# Mutating an antibody against an anti-sigma factor antagonist

The target is an anti-sigma factor antagonist from Bacillales, possibly a single domain of it.

Target sequence: MQIYQRSRVTILDIKSEVTIKNSDLFRTTMQRLLNHPSLHLILNLEHVTYLNSSALGIIADIAIKAKEAEKELVITGIQSPMNEIFEVVKFDTFMKIFSTAEEAIDYFEQH

The binder is an antibody Fv, which starts as: VH: QVQLVQSGAEVKKPGASVKVSCKAFGYTFTDFNMHWVRQAPGQGLEWVGWIAPFSGRTNYAQKFQGRVTMTRDTSISTAYMELSRLRSDDTAVYYCARFGGYSSSRHIWGQGTMVTVSS VL: DIQMTQSPSSVSASVGDRVTIACRASESVGYMLNWYQQRPGKAPQLLIYAADYLESGVPSRFSGSGSGTDFTLTINSLQPEDFATYYCQQRSNGKYTFGGGTKLEIK

In silico complex, binder last:
Amino acid sequence: MQIYQRSRVTILDIKSEVTIKNSDLFRTTMQRLLNHPSLHLILNLEHVTYLNSSALGIIADIAIKAKEAEKELVITGIQSPMNEIFEVVKFDTFMKIFSTAEEAIDYFEQH
Amino acid sequence: QVQLVQSGAEVKKPGASVKVSCKAFGYTFTDFNMHWVRQAPGQGLEWVGWIAPFSGRTNYAQKFQGRVTMTRDTSISTAYMELSRLRSDDTAVYYCARFGGYSSSRHIWGQGTMVTVSS
Amino acid sequence: DIQMTQSPSSVSASVGDRVTIACRASESVGYMLNWYQQRPGKAPQLLIYAADYLESGVPSRFSGSGSGTDFTLTINSLQPEDFATYYCQQRSNGKYTFGGGTKLEIK
Repeated sequence: MQIYQRSRVTILDIKSEVTIKNSDLFRTTMQRLLNHPSLHLILNLEHVTYLNSSALGIIADIAIKAKEAEKELVITGIQSPMNEIFEVVKFDTFMKIFSTAEEAIDYFEQH
Repeated sequence: QVQLVQSGAEVKKPGASVKVSCKAFGYTFTDFNMHWVRQAPGQGLEWVGWIAPFSGRTNYAQKFQGRVTMTRDTSISTAYMELSRLRSDDTAVYYCARFGGYSSSRHIWGQGTMVTVSS
Repeated sequence: DIQMTQSPSSVSASVGDRVTIACRASESVGYMLNWYQQRPGKAPQLLIYAADYLESGVPSRFSGSGSGTDFTLTINSLQPEDFATYYCQQRSNGKYTFGGGTKLEIK
């Protein structure tokens, strides 16, 4: 899990699956993303094939907190079949989802 | 038309409390934080805090912690700010404001509520 | 809480002048800084958000710059309607902090 900045956007790259073994690290890293001094936050999932229910709960919690902090968190790079899980839990009704991190950066730079 | 309408001016004595209301029109009340900002006569802007109407969660400036309470009633799209143990230096215009989300240019301010604290 | 320092506290200038107002944060706020204009007897109005993005309807003679701790508002070719007090505001820590204000007066 890696946090870096590109332009004015802070990006969390998740390099592998989120499981019970790394769930605490994921929670801590998502909180670091939220607290980064940026208004524009990306959770990049392009390399992720699996998220457990705990990870989905963490994402939802951080998305609510980002909204309360008046920051924008978006998700990028969701691959099949994981995109179906996000539709079932209705994340696309509360968060913007982009195919790539580049699309999300372009969106943020346009305002 | 997006609009914030505040309750009328108040005159209070030191030690009393005041509760200012802010009714939202023309947008989904629960989608945005409601901020409170005050300005004493001839002075600068001072952020008091915000309430998130969806959750009821609040965040206050340290200076007001313990004296301010922000609440809301989502059924009537109304936010409230209550300031207790008033003193003369609490005399100010109190604004409610919706600061735009990051995809929006829509900062909206209420008309302000004058609160005068005098003995 | 983060402290915001504006300078100068007041500026006298003529129509057509370039005016520059500085804002400094006690710690890094990234680019999470807004500029507001407040005319006498009115609520404040947003001019600049995210350090250098112009709010819709704001004249292009206004511009913002900076990041981290040091920020600048510039007004090119000052107009009579620009008489106002200007405030910076940081929002990086879940709280909002205004600077002390800069009053712009015409000579």

The site includes a charged stretch of the target, from Lys67 and Glu68 on a helix to Glu70 and Lys71 in the next loop, along with Arg8 and the segment from Pro37 to His40. Antibody residues are marked HC (heavy chain) or LC (light chain) and numbered sequentially along each chain; unmarked residues are the target's. Every structure and outcome here is computed, and none comes from measurement.

## 1. What does glutamine in place of LC Asp52 do?

Predicted affinity falls, and the starting design remains the working design. The aspartate forms a salt bridge with Arg8, which neutral glutamine cannot reproduce. Losing that charge pair is a likely cause, though the variant has no reliable pose to confirm it.

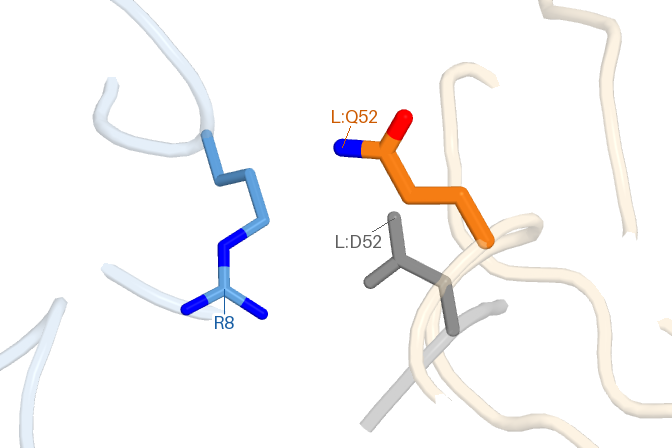
Glutamine in place of LC Asp52 near Arg8, with the old side chain gray, the new one orange and the target's residues blue. The close-ups each come from a single predicted structure, whose polar contacts are dashed; the description keeps to bonds found in a majority of the models.

## 2. How does methionine fare in place of HC Tyr102?

Computed binding is about the same, and the mutation is not kept. Tyrosine rests against Leu39 and His40; methionine covers both and also reaches Glu72, suggesting that another large side chain can serve here. Elsewhere, HC Phe54 gains contact with the helix, while HC Asp31 loses its salt bridge to Lys67.

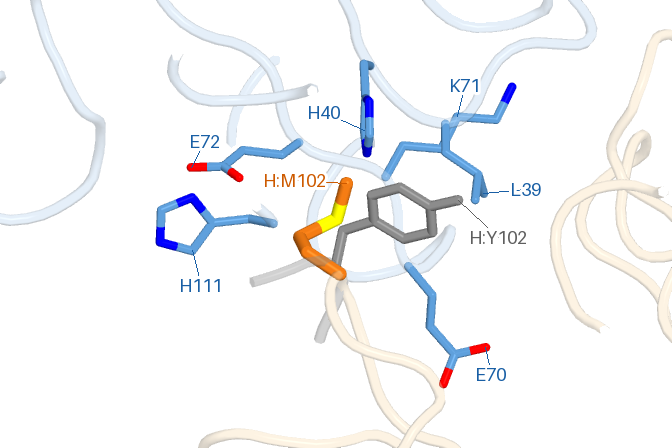
Methionine in place of HC Tyr102, with Leu39, His40 and Glu72 among the residues drawn.

## 3. What about histidine in place of HC Asn33 and lysine in place of LC Met32?

The pair scores far below the working design and is dropped. The asparagine hydrogen-bonds to the backbone of Glu68, and the methionine lies against Pro37, Ser38, Leu39 and Lys71. The variant cannot be placed with confidence. A ring may crowd the helix, or a positive charge may sit poorly beside Leu39 and Lys71, but neither effect is isolated.

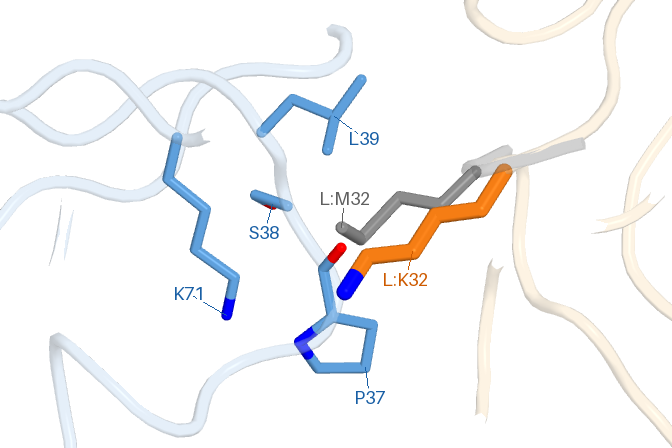
Lysine in place of LC Met32, beside Pro37, Ser38, Leu39 and Lys71.

## 4. What happens with tyrosine in place of HC Asn33?

This mutation is expected to reduce affinity sharply, so asparagine stays. Its compact amide fits against Glu68 and Glu70 while bonding to the target's backbone. Tyrosine is plausibly too large for that space, although its own contacts remain uncertain.

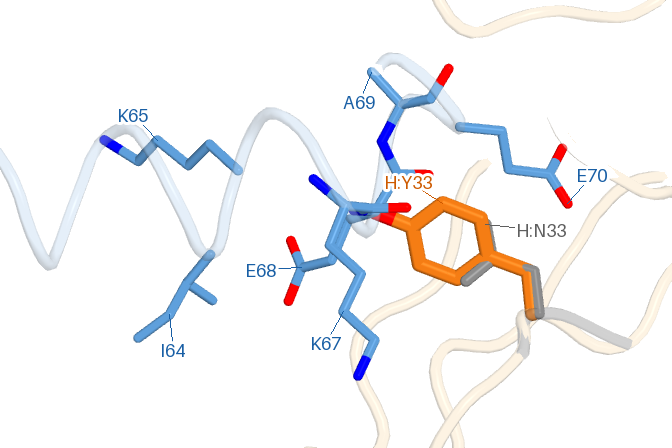
Tyrosine in place of HC Asn33, overlaid on the earlier design's pose near Glu68 and Glu70.

## 5. What comes of leucine in place of LC Met32?

The variant comes out ahead in the prediction and becomes the working design. Leucine keeps the contacts with Pro37, Ser38 and Leu39 but no longer reaches Lys71. Its branched, less flexible hydrocarbon may suit this loop better. The gain comes despite loss of the salt bridge between HC Asp31 and Lys67.

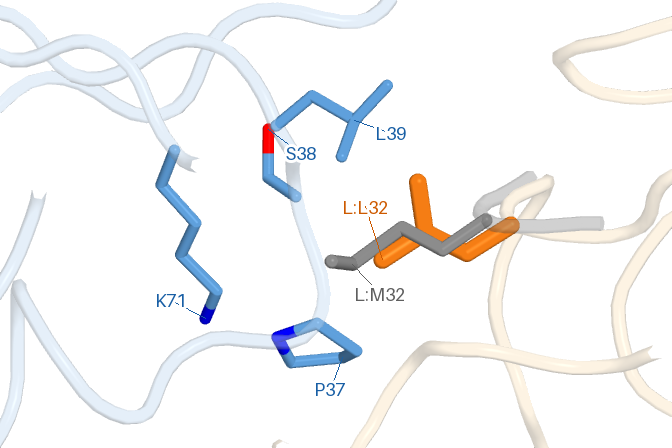
Leucine in place of LC Met32, with Pro37, Ser38, Leu39 and Lys71.

## 6. How does lysine do in place of LC Tyr96?

Computed binding goes down steeply, and tyrosine is retained. The tyrosine hydrogen-bonds to Glu70. Lysine could in principle pair with that carboxylate, yet no dependable pose emerges, so an opposite charge alone seems insufficient.

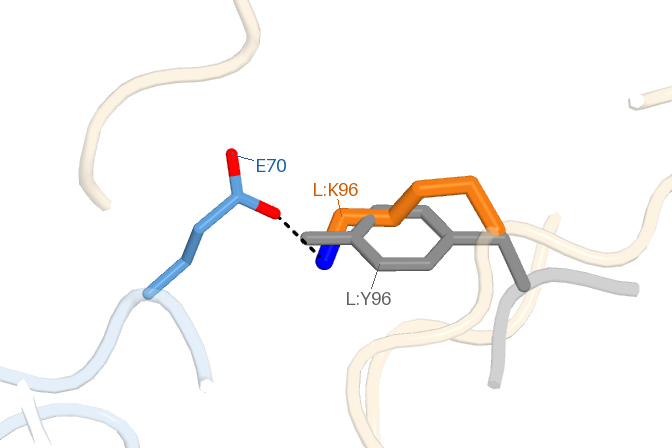
Lysine in place of LC Tyr96, near Glu70.

## 7. What is the effect of tyrosine in place of LC Leu32?

Predicted affinity falls a long way, so leucine stays. Tyrosine touches the same loop residues and adds a hydrogen bond to the backbone of Leu39. However, neighboring LC Tyr31 loses its own bond to that backbone and its hold on Ser38. The larger ring appears to make its contact at its neighbor's expense.

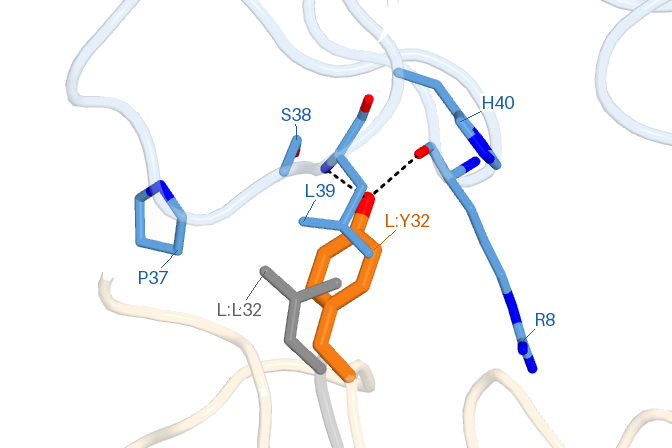
Tyrosine in place of LC Leu32, with Arg8 and Pro37 through His40.

## 8. And arginine in place of LC Tyr96?

The variant scores about level with the working design and is not adopted. A salt bridge to Glu70 replaces the hydrogen bond. Since arginine is tolerated where lysine is not, reach and hydrogen-bond geometry may matter more here than charge.

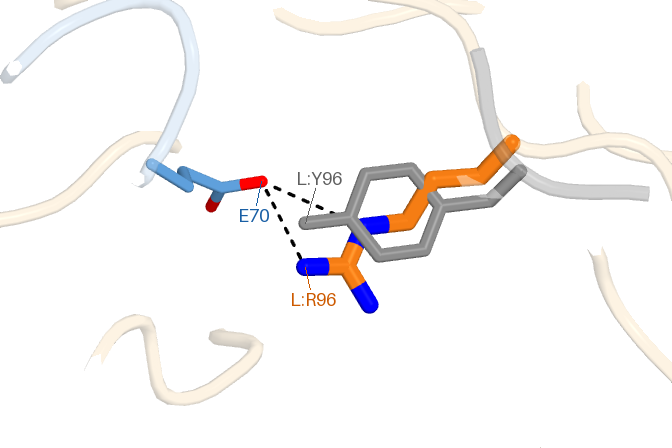
Arginine in place of LC Tyr96, beside Glu70.

## 9. What follows from threonine in place of LC Tyr53 and isoleucine in place of LC Arg91?

Together they come out far behind in the prediction, and neither is kept. The tyrosine only grazes Arg8, whereas the arginine lies along Leu39 and Glu70 and hydrogen-bonds to the backbone of Ala69 and Glu70. Isoleucine's side chain cannot make such bonds, but with paired mutations and no trustworthy pose, the cause stays open.

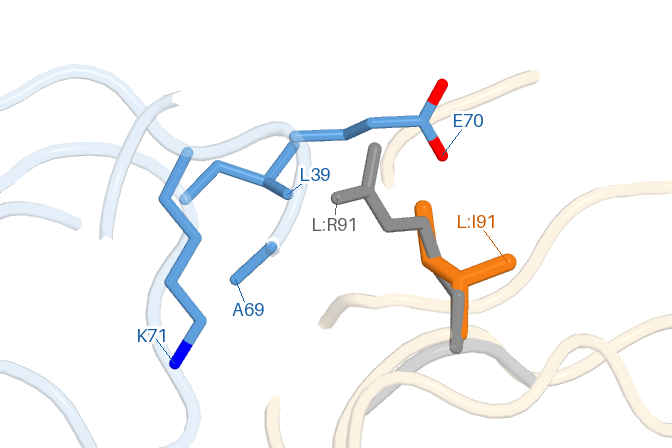
Isoleucine in place of LC Arg91, overlaid on the earlier design's pose near Leu39, Ala69 and Glu70.

## 10. What does histidine in place of LC Arg91 change?

It is expected to reduce affinity greatly, and arginine remains. No convincing pose is found. Histidine can form hydrogen bonds, but it is probably too short to match arginine in both lying against Leu39 and reaching the backbone of Ala69 and Glu70.

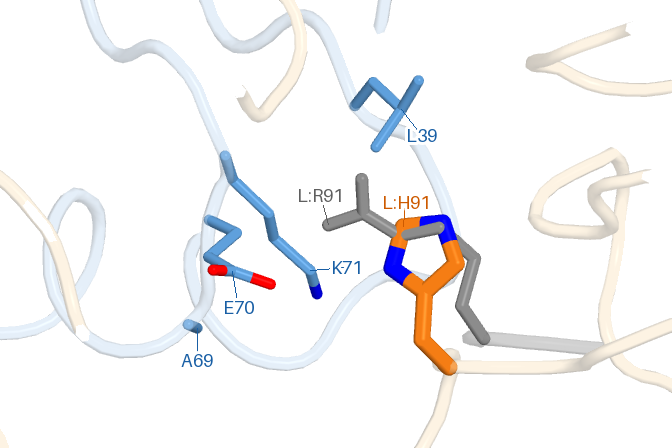
Histidine in place of LC Arg91, with Leu39, Ala69, Glu70 and Lys71.

## 11. How do glycine in place of HC Asn33 and threonine in place of HC Ser103 fare?

This variant scores far below the working design and is set aside. Glycine removes the amide that bonds to the backbone of Glu68, while threonine adds a methyl group where serine only brushes His111. The missing amide is a plausible cause, but the new contacts are unresolved and neither mutation is tested alone.

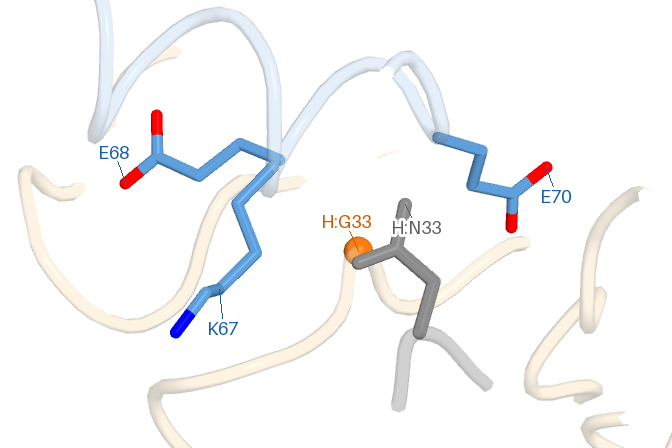
Glycine in place of HC Asn33, near Lys67, Glu68 and Glu70.

## 12. What happens with valine in place of HC Ser105?

Predicted affinity rises, and valine joins the working design. Neither residue makes lasting contact with the target, so direct contacts do not explain the gain. Elsewhere, HC Asp31 regains its salt bridge with Lys67 and HC His35 settles against Glu70, while some packing on Glu68, Ser38 and Pro37 is lost. Valine may act indirectly, by shaping the third HC binding loop.

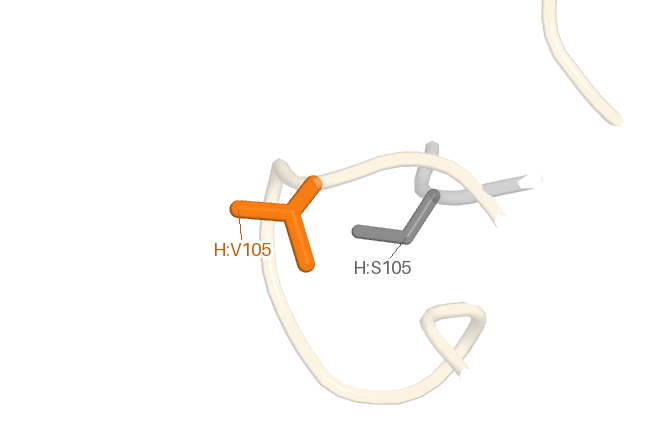
Valine in place of HC Ser105, with no target residue near enough to draw.

## 13. What about tyrosine in place of HC Phe54 with arginine in place of LC Tyr96?

Computed binding goes up, and both mutations are carried forward. The new tyrosine packs against Ile64, which phenylalanine hardly reaches, and arginine turns the hydrogen bond to Glu70 into a salt bridge. Arginine alone makes little difference in variant 8, but that design lacks HC Val105 and the tyrosine is never tried alone, so the gain belongs to the pair.

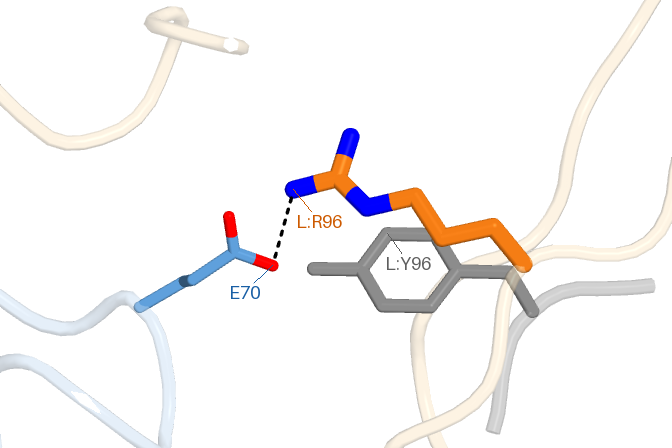
Arginine in place of LC Tyr96, shown with Glu70.

## 14. How does methionine do in place of LC Ser92?

Predicted affinity is essentially unchanged, so serine stays. Methionine reaches Pro37, whereas serine has no stable contact. The added packing may be too peripheral to repay the cost of ordering a flexible side chain.

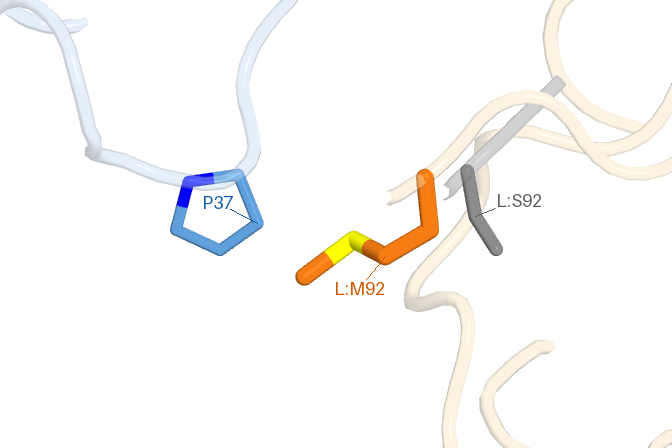
Methionine in place of LC Ser92, beside Pro37.

## 15. What comes of proline in place of HC Gly101 and glycine in place of HC Tyr102?

The variant comes out far behind in the prediction and is discarded. In the working design, the tyrosine lies against Leu39, Glu70 and Lys71, and its backbone hydrogen-bonds to His40. Glycine keeps none of this, and proline only skims the surface. Lost packing and an altered loop shape could both contribute.

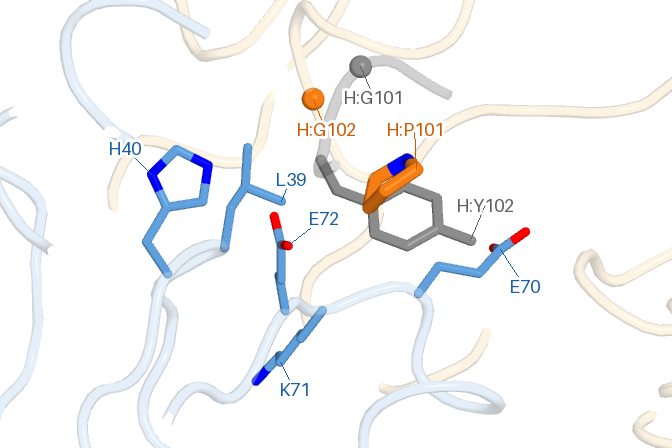
Proline in place of HC Gly101 and glycine in place of HC Tyr102, near Leu39, His40, Glu70 and Lys71.

## 16. What does tyrosine in place of HC Ser104 do?

Computed binding goes down, and serine is kept. Serine lightly touches Glu72, Lys96, Tyr107 and His111, but tyrosine finds no steady partner. Despite some new packing elsewhere, HC Tyr54 leaves Ile64, and hydrogen bonds to His40 and His111 disappear. The bulky ring may shift how the antibody sits.

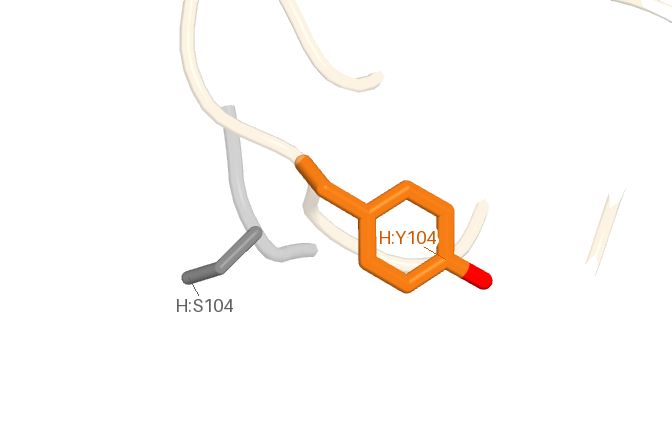
Tyrosine in place of HC Ser104, with the old binder overlaid on the new pose and no target residue near enough to draw.

## Which design leads, and what does this target want?

Variant 13 is the best overall, carrying HC Tyr54, HC Val105, LC Leu32 and LC Arg96. It scores far above the start, and its interface is predicted with moderate confidence.

Final sequence: VH: QVQLVQSGAEVKKPGASVKVSCKAFGYTFTDFNMHWVRQAPGQGLEWVGWIAPYSGRTNYAQKFQGRVTMTRDTSISTAYMELSRLRSDDTAVYYCARFGGYSSVRHIWGQGTMVTVSS VL: DIQMTQSPSSVSASVGDRVTIACRASESVGYLLNWYQQRPGKAPQLLIYAADYLESGVPSRFSGSGSGTDFTLTINSLQPEDFATYYCQQRSNGKRTFGGGTKLEIK

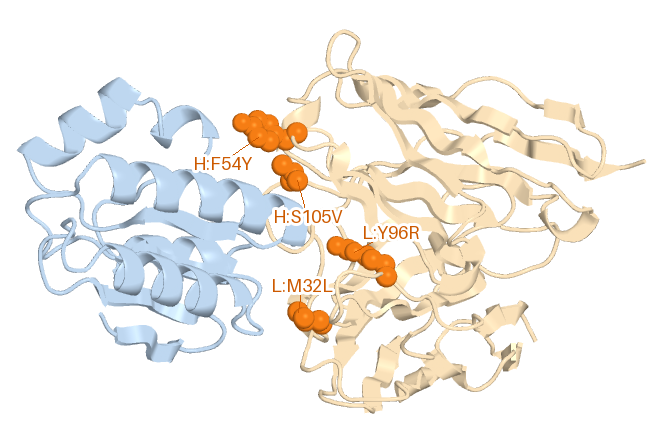
The whole final complex, with the target pale blue, the binder pale orange and side chains that differ from the start as orange spheres.

The predictions favor well-fitted polar partners for the target's charged stretch: a compact amide at HC Asn33 for the backbone of Glu68, and a long hydrogen-bond donor at LC Arg91 for the backbone of Ala69 and Glu70. The Glu70 side chain accepts tyrosine or arginine at LC position 96. HC His35, HC Ser55 and HC Arg57 also bond to these glutamates, though they are never varied. Opposite Arg8, the acidic LC Asp52 is preferred.

Around Leu39, the predictions favor a medium-sized hydrophobic residue at LC position 32 that leaves LC Tyr31 undisturbed, and a large one, tyrosine or methionine, at HC position 102. They also favor HC Val105 away from direct contact, and HC Tyr54 against Ile64 when combined with LC Arg96.

They weigh against tyrosine at HC position 33, HC position 104 or LC position 32, lysine at LC position 96, shorter replacements for LC Arg91, and a proline-glycine pair at HC positions 101 and 102. A new contact is not enough to raise predicted affinity, especially when it costs a neighbor its hydrogen bonds.